Designing a Minibinder for a Prochlorococcus DUF2555 Protein

The target, a DUF2555 domain-containing protein from Prochlorococcus, had this sequence: MKFISENQISAELVNSFDEEMTIELAKRLEEDNYNTPFDGLKDWHLLRALAINRPELTTNYIHLLDQEPFDEN

The starting binder, 91 residues long, had this sequence: SPLSLEELYRQLYEKIKALVLEEAEEVEDPSLLFSREHLKRVRKKVKKLVKRYARENGISSEELRDYFDFARYLIMRILRRVKREREARQQ

Structure prediction before any mutation:
Amino acid sequence: MKFISENQISAELVNSFDEEMTIELAKRLEEDNYNTPFDGLKDWHLLRALAINRPELTTNYIHLLDQEPFDEN
Amino acid sequence: SPLSLEELYRQLYEKIKALVLEEAEEVEDPSLLFSREHLKRVRKKVKKLVKRYARENGISSEELRDYFDFARYLIMRILRRVKREREARQQ
């Protein structure tokens, strides 16, 4: 449960990220060598939280996120 | 007796994977897997699947956002993998 929800990404964690940490996060998502899809979901949520709160770090990695919500209807 | 949360997500994963792979078979050109038209079609079908799944399994409206986030992540992950595999075969 904890690894599945965006609510488990703390502001402290997001604020702790620097450029090198963001590069490594994006690399893990791009390579997609996770043992389970759930392991990747945590990294995906983190990258999404960074894109919202630290957009300067994520400019080159937006292609890894789905920016279209299902709620268009 | 009811499915655990992890089992609910794992079952949904298999259903989404099957649907996304089936839709991707209709797209011959890997560069079009992420086209607006294809993504819109896949998202619509996956949205219906997730809503039906949530209803069948008693997933609350408060939880439903997490299931949609999971589905959005999976669509992108599966299509990236399909694209990578098709491009590797063309080389």

The site on the target included the N-terminal loop, a helical surface bearing P37, F38, L41 and W44, the acidic stretch E30 to D32, and a C-terminal region containing L64, D66, E68 and F70. The binder met it mainly with its third helix, while its first helix lay against the target's N-terminus, P37 and F38, and its second reached the C-terminal loop.

All structures and binding effects described here were computed, and none was measured. In each trial, a script edited the best design so far, called the incumbent, and the variant was compared with it. Edits always refer to the binder.

Trial 1. A71Y, in the third helix, gave a poorer predicted binder. The alanine had packed against target F70, whereas the tyrosine found no steady partner. Binder K47 also lost its packing on that ring, and the first helix lost contacts with target I4 and F38. A large aromatic side chain probably did not fit where a methyl group had sufficed.

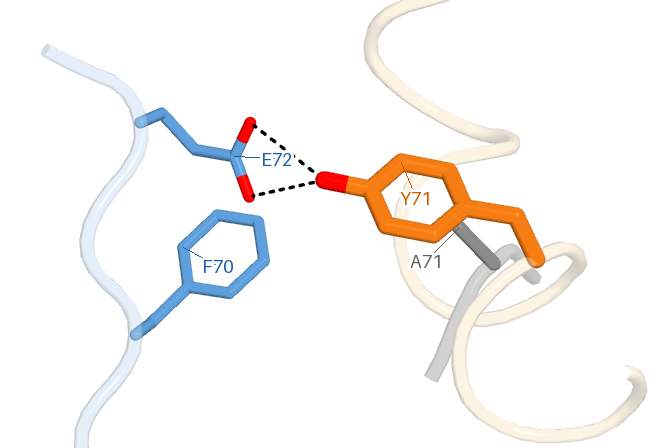
A71Y beside target F70 and E72, with the old side chain gray, the new one orange and target residues blue. Throughout, dashed lines are the polar contacts of just the one model drawn; the text goes by what most predictions agree on, which may be fewer bonds.

Trial 2. With R81Q, late in the third helix, predicted binding was weaker. The arginine had formed a salt bridge with target D32 and a hydrogen bond to its backbone. Glutamine, shorter and uncharged, only grazed that residue, suggesting that this acidic patch called for both reach and positive charge.

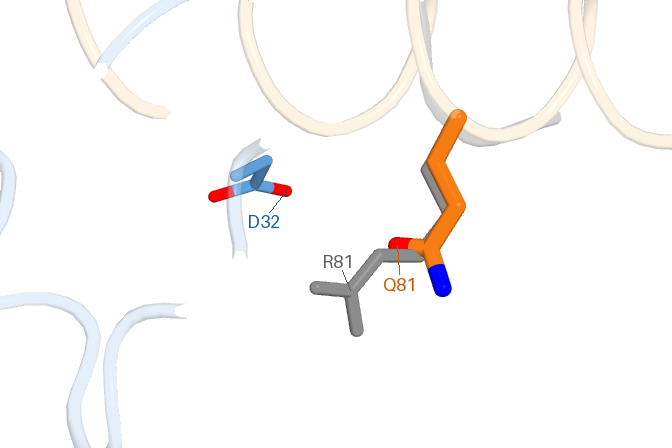
R81Q beside target D32.

Trial 3. R72L, Y73F, L74K and R77Q together made a much poorer predicted binder. The variant could not be placed reliably on the target. In the incumbent's third helix, R72 had lain against target W44, D66 and F70, Y73 against G40, L41 and W44, and R77 against D32 and P37, while L74 had only brushed P37. With so much changed, no single edit could be blamed.

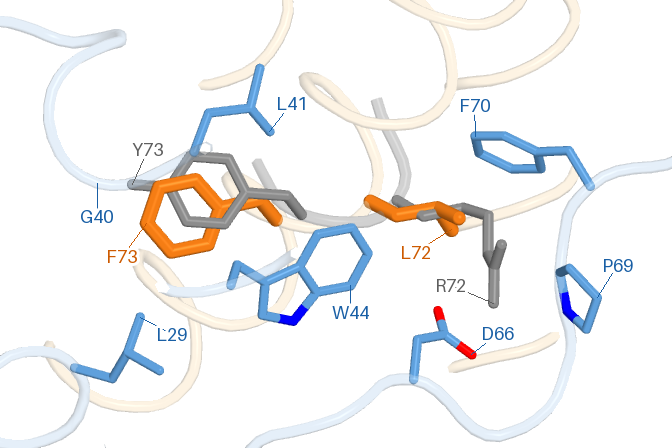
R72L and Y73F with target L29, G40, L41, W44, D66, P69 and F70.

Trial 4. Computed binding went down with L74I. Both side chains made only glancing contact with target P37, but neighbouring binder residues R72 and Y73 lost their hydrogen bonds to the target backbone, although R80 gained one to target L29. Isoleucine branches close to the main chain and may have nudged the third helix out of position.

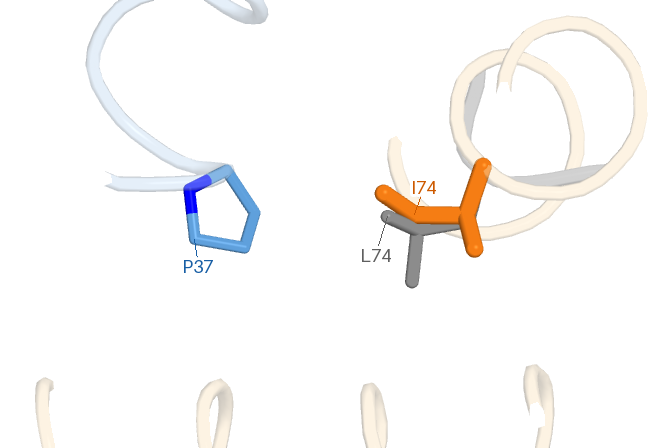
L74I beside target P37.

Trial 5. R43L in the second helix and F68G in the third were expected to make a weaker binder. R43 had formed a salt bridge with target D66 and packed on E68 and F70; leucine kept only the F70 contact. Glycine gave up nearly all of the phenylalanine's packing on that same target ring, and it also tends to destabilize helices. Either edit could have been responsible, and a new salt bridge from binder R36 to target E68 did not compensate.

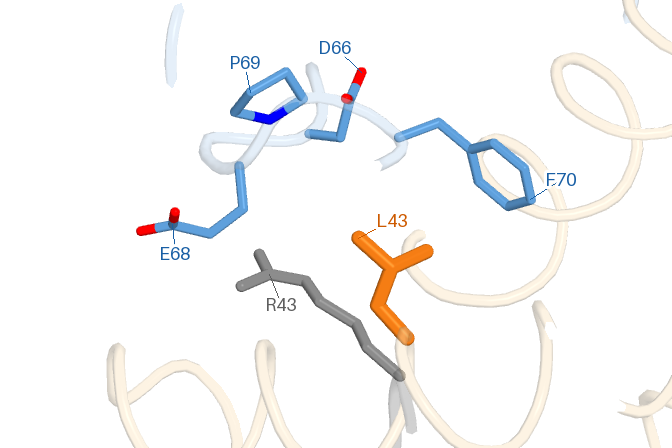
R43L with target D66, E68, P69 and F70.

Trial 6. L5F, near the start of the first helix, weakened predicted binding. Leucine had packed on target M1, but phenylalanine merely skimmed M1 and K2. The rigid ring was evidently larger without being any better seated against the end of the target chain.

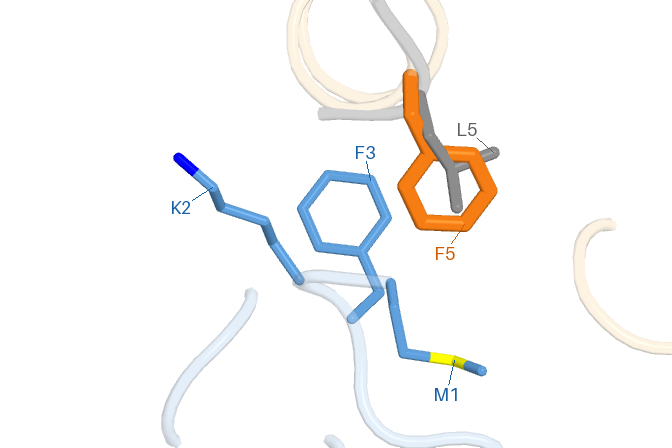
L5F with target M1, K2 and F3.

Trial 7. R72Y alone sent computed binding sharply down. No dependable model of the complex emerged. The arginine had packed against target W44, D66 and F70 and donated a hydrogen bond to the D66 backbone, despite lying near the like-charged target R48. The position probably needed a slender, flexible chain with a positive tip, which tyrosine could not supply.

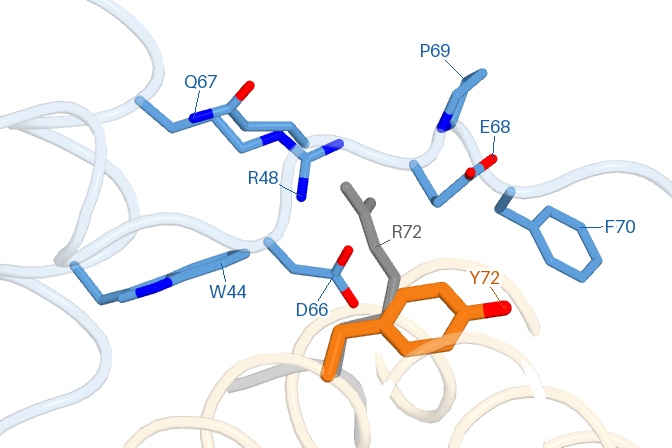
R72Y with target W44, R48 and D66 through F70.

Trial 8. The pair L5M and E6P produced a poorer predicted binder. Methionine packed on target K2 where leucine had packed on M1. Proline, replacing a glutamate with no steady contact, just reached target F38, and binder R43 gained a salt bridge with target E68. These shifts did not clearly explain the result, though proline may have altered the start of the first helix.

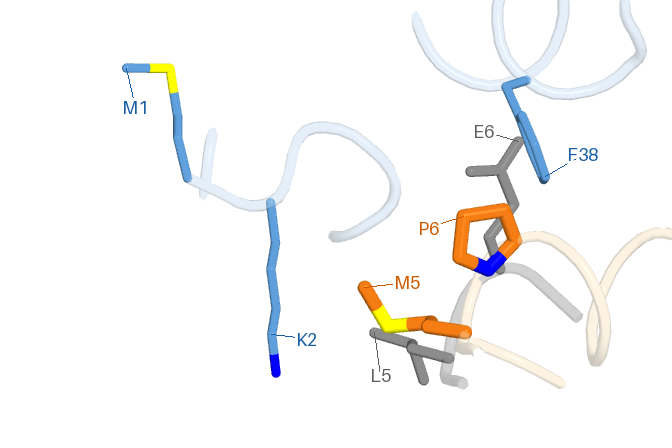
L5M and E6P with target M1, K2 and F38.

Trial 9. Predicted binding was weaker with D66F and R72K, both in the third helix. Where the aspartate had touched only target S5, phenylalanine spread across F3, I4, S5, L41 and H45. Lysine kept the arginine's packing but moved its hydrogen bond from the backbone of target D66 to that of E68, and binder Y73 lost its hydrogen bond to target P37. Broader contact thus did not ensure a better design, although the effects of the two edits could not be separated.

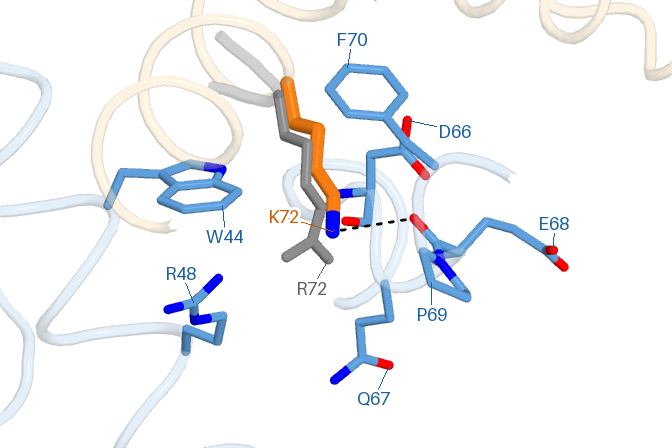
R72K with target W44, R48 and D66 through F70.

Trial 10. F70H, Y73N, R81A and R84Q yielded a far poorer predicted binder. Its position on the target was left uncertain. The first two edits put smaller, polar groups in place of rings that had packed on target F38 and on G40, L41 and W44. The others removed arginines bonded to target D32 and E30. Nonpolar and polar anchors along the third helix were therefore changed at once.

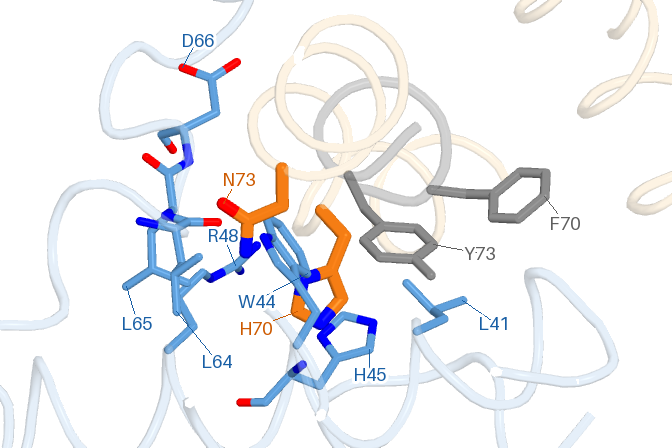
Y73N and F70H, laid onto the earlier design's pose, with target L41, W44, H45, R48 and L64 through D66.

Trial 11. With K47R and R72E, computed binding fell steeply. Again the complex could not be modelled with confidence. Binder K47, in the second helix, had packed on target F70 and bonded to its backbone. Glutamate at position 72 might have suited target R48, but it could not donate the arginine's hydrogen bond and would have faced the acidic D66. That charge reversal was the likelier cause, though it was not tested alone.

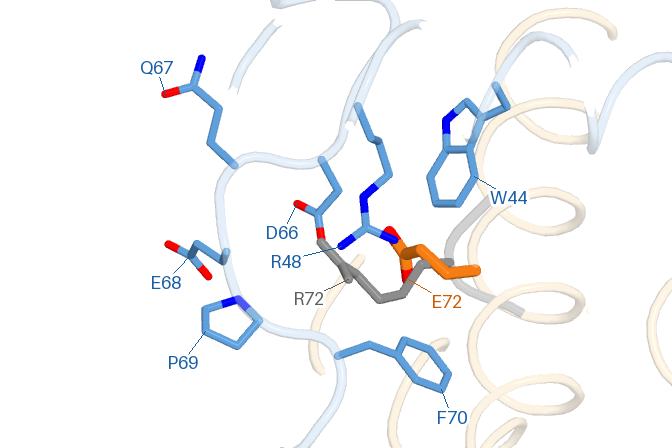
R72E with target W44, R48 and D66 through F70.

Trial 12. Y73F on its own was expected to be a weaker binder. The ring still packed on target G40, L41 and W44, but without the hydroxyl, the hydrogen bond to the P37 backbone disappeared. New contacts from binder E6, R43 and K47 did not offset the change. Tyrosine seemed the better fit, although that bond need not have been the whole reason.

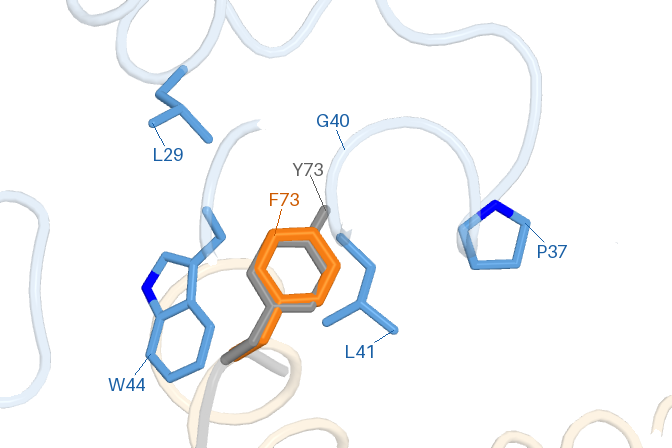
Y73F with target L29, P37, G40, L41 and W44.

Trial 13. R10W and E26K, both in the first helix, gave a better predicted binder. Arginine had packed only on target F38, whereas tryptophan covered P37 as well, a natural pairing of a broad ring with a nonpolar patch. Position 26 had no steady contact before or after, though lysine might have complemented the target's overall negative charge. Binder R80 gained a hydrogen bond to the target L29 backbone, while Y73 lost its bond to target P37. Tryptophan was the more obvious explanation, but both edits were carried forward into the new incumbent.

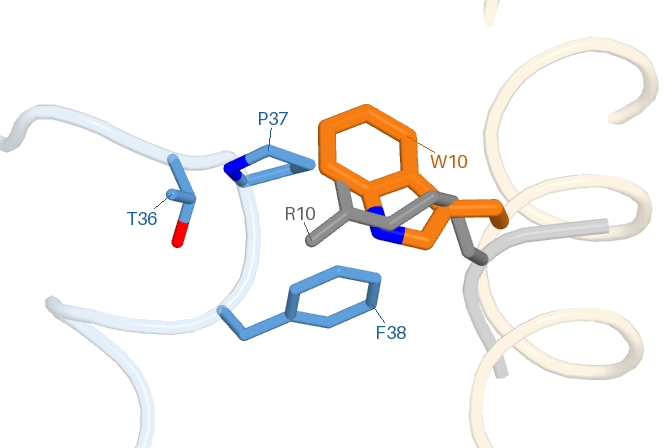
R10W with target T36, P37 and F38.

Trial 14. Predicted binding grew stronger with Y9A, E14Y, R65K and R72K. Tyrosine at position 9 had packed on target M1, I4 and F38; alanine lay against F3 and F38, and binder W10 now reached target T36, perhaps because the first helix could settle closer. Y14, like the glutamate before it, had no steady contact, and K65 came near the like-charged target R48. K72 kept the packing on target W44, D66 and F70, bonded to the E68 backbone instead of D66, and was no longer close to R48. All four edits were retained, with the credit undivided, and lysine had proved acceptable at position 72.

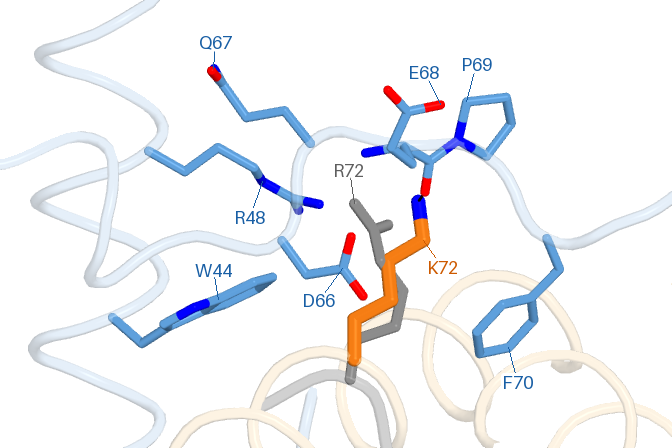
R72K with target W44, R48 and D66 through F70.

Trial 15. Computed binding went up with R77A. The arginine had packed on target D32 and P37 and formed a salt bridge with D32, which alanine scarcely reached. Binder Y73 lost contact with target P37, and binder D69 with target H45, but R84 gained a hydrogen bond to the target E31 backbone. The contacts did not readily explain the gain. Possibly the salt bridge was redundant beside that of binder R81, and alanine relieved crowding or steadied the third helix. This variant became the incumbent.

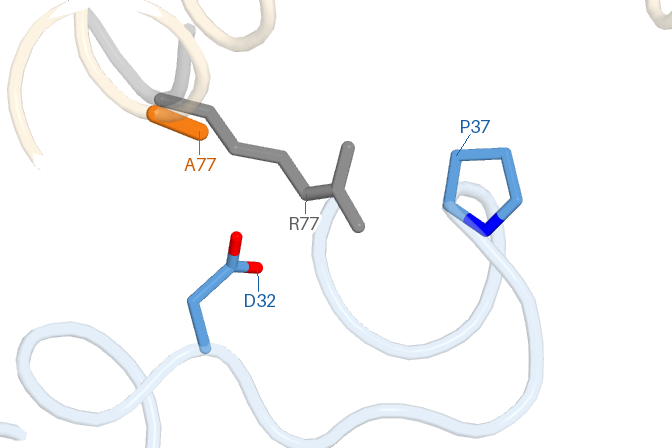
R77A with target D32 and P37.

Trial 16. R80V and R84Q, near the end of the third helix, made predicted binding much weaker. R80 had bonded to the target L29 backbone and packed on L64, and R84 had bonded to the backbone of E30 and E31. Valine only brushed target H63 and L64, and glutamine held no steady contact. Farther away, binder W10 lost its packing on target F38. The arginines had probably anchored this end of the helix, though their separate shares were unknown.

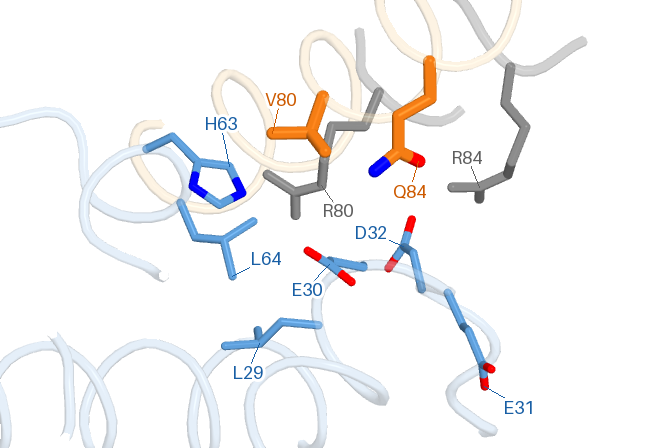
R80V and R84Q with target L29 through D32, H63 and L64.

Trial 17. K47R, D66I, Y73F and L74D were together expected to give a much weaker binder. No reliable placement on the target was found. Isoleucine could not supply the side-chain hydrogen bond that binder D66 had probably been making to target S5, and aspartate put a charge in place of a leucine near target P37. The edits also altered K47, which had held target F70, and repeated the unfavorable Y73F. Any of these could have contributed.

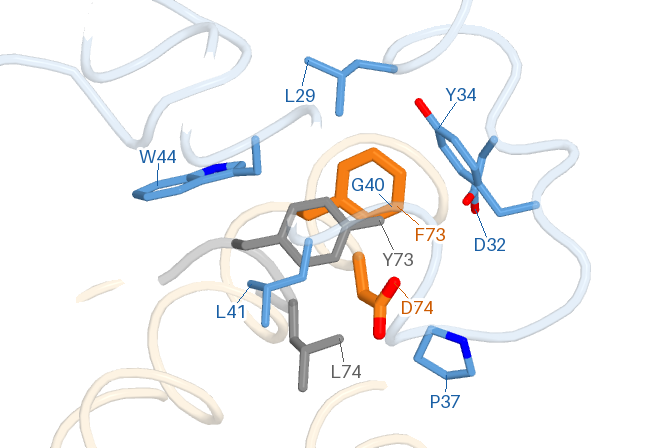
Y73F and L74D with target L29, D32, Y34, P37, G40, L41 and W44.

The best design was the incumbent from trial 15, carrying Y9A, R10W, E14Y, E26K, R65K, R72K and R77A. It was a far better predicted binder than the starting design, and its interface was modelled with confidence.

Its sequence was: SPLSLEELAWQLYYKIKALVLEEAEKVEDPSLLFSREHLKRVRKKVKKLVKRYARENGISSEELKDYFDFAKYLIMAILRRVKREREARQQ

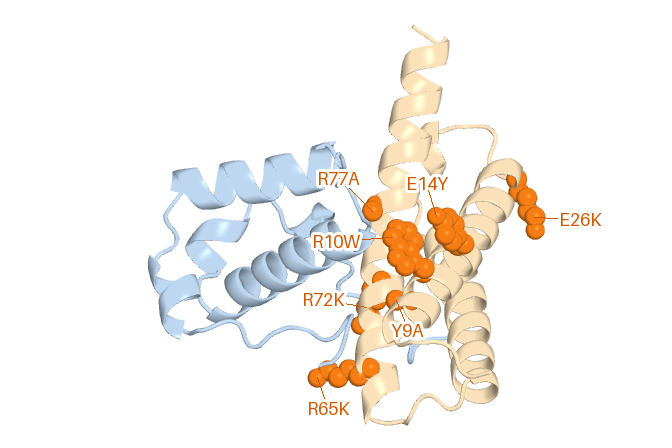
The whole final complex, with the target pale blue, the binder pale orange and side chains that differ from the start as orange spheres.

For this target, the predictions favored aromatic side chains over the nonpolar surface: binder W10 on target T36, P37 and F38, binder F70 on target I4, P37, F38 and L41, and binder Y73 on target G40, L41 and W44. Tyrosine was preferred to phenylalanine at position 73, even though the best design lacked its hydrogen bond. The target's own F70 was surrounded by binder R43, K47, F68, A71, K72 and I75, with a small residue favored at 71 and lysine or arginine at 72. Toward the acidic stretch, the predictions favored long, positive hydrogen-bond donors, with binder R80, R81 and R84 reaching target L29 through D32. Alanine served well at 77 and, alongside other edits, at 9.

The changes to avoid, according to the predictions, were aromatic rings at binder positions 5, 71 and 72, isoleucine at 74, and loss of the arginine at 81 or of the pair at 80 and 84. Leucine or glutamate at 72, polar replacements for the rings at 70 and 73, charges at 74 and nonpolar residues at 66 also looked unpromising, although these were tried only in combination with other edits.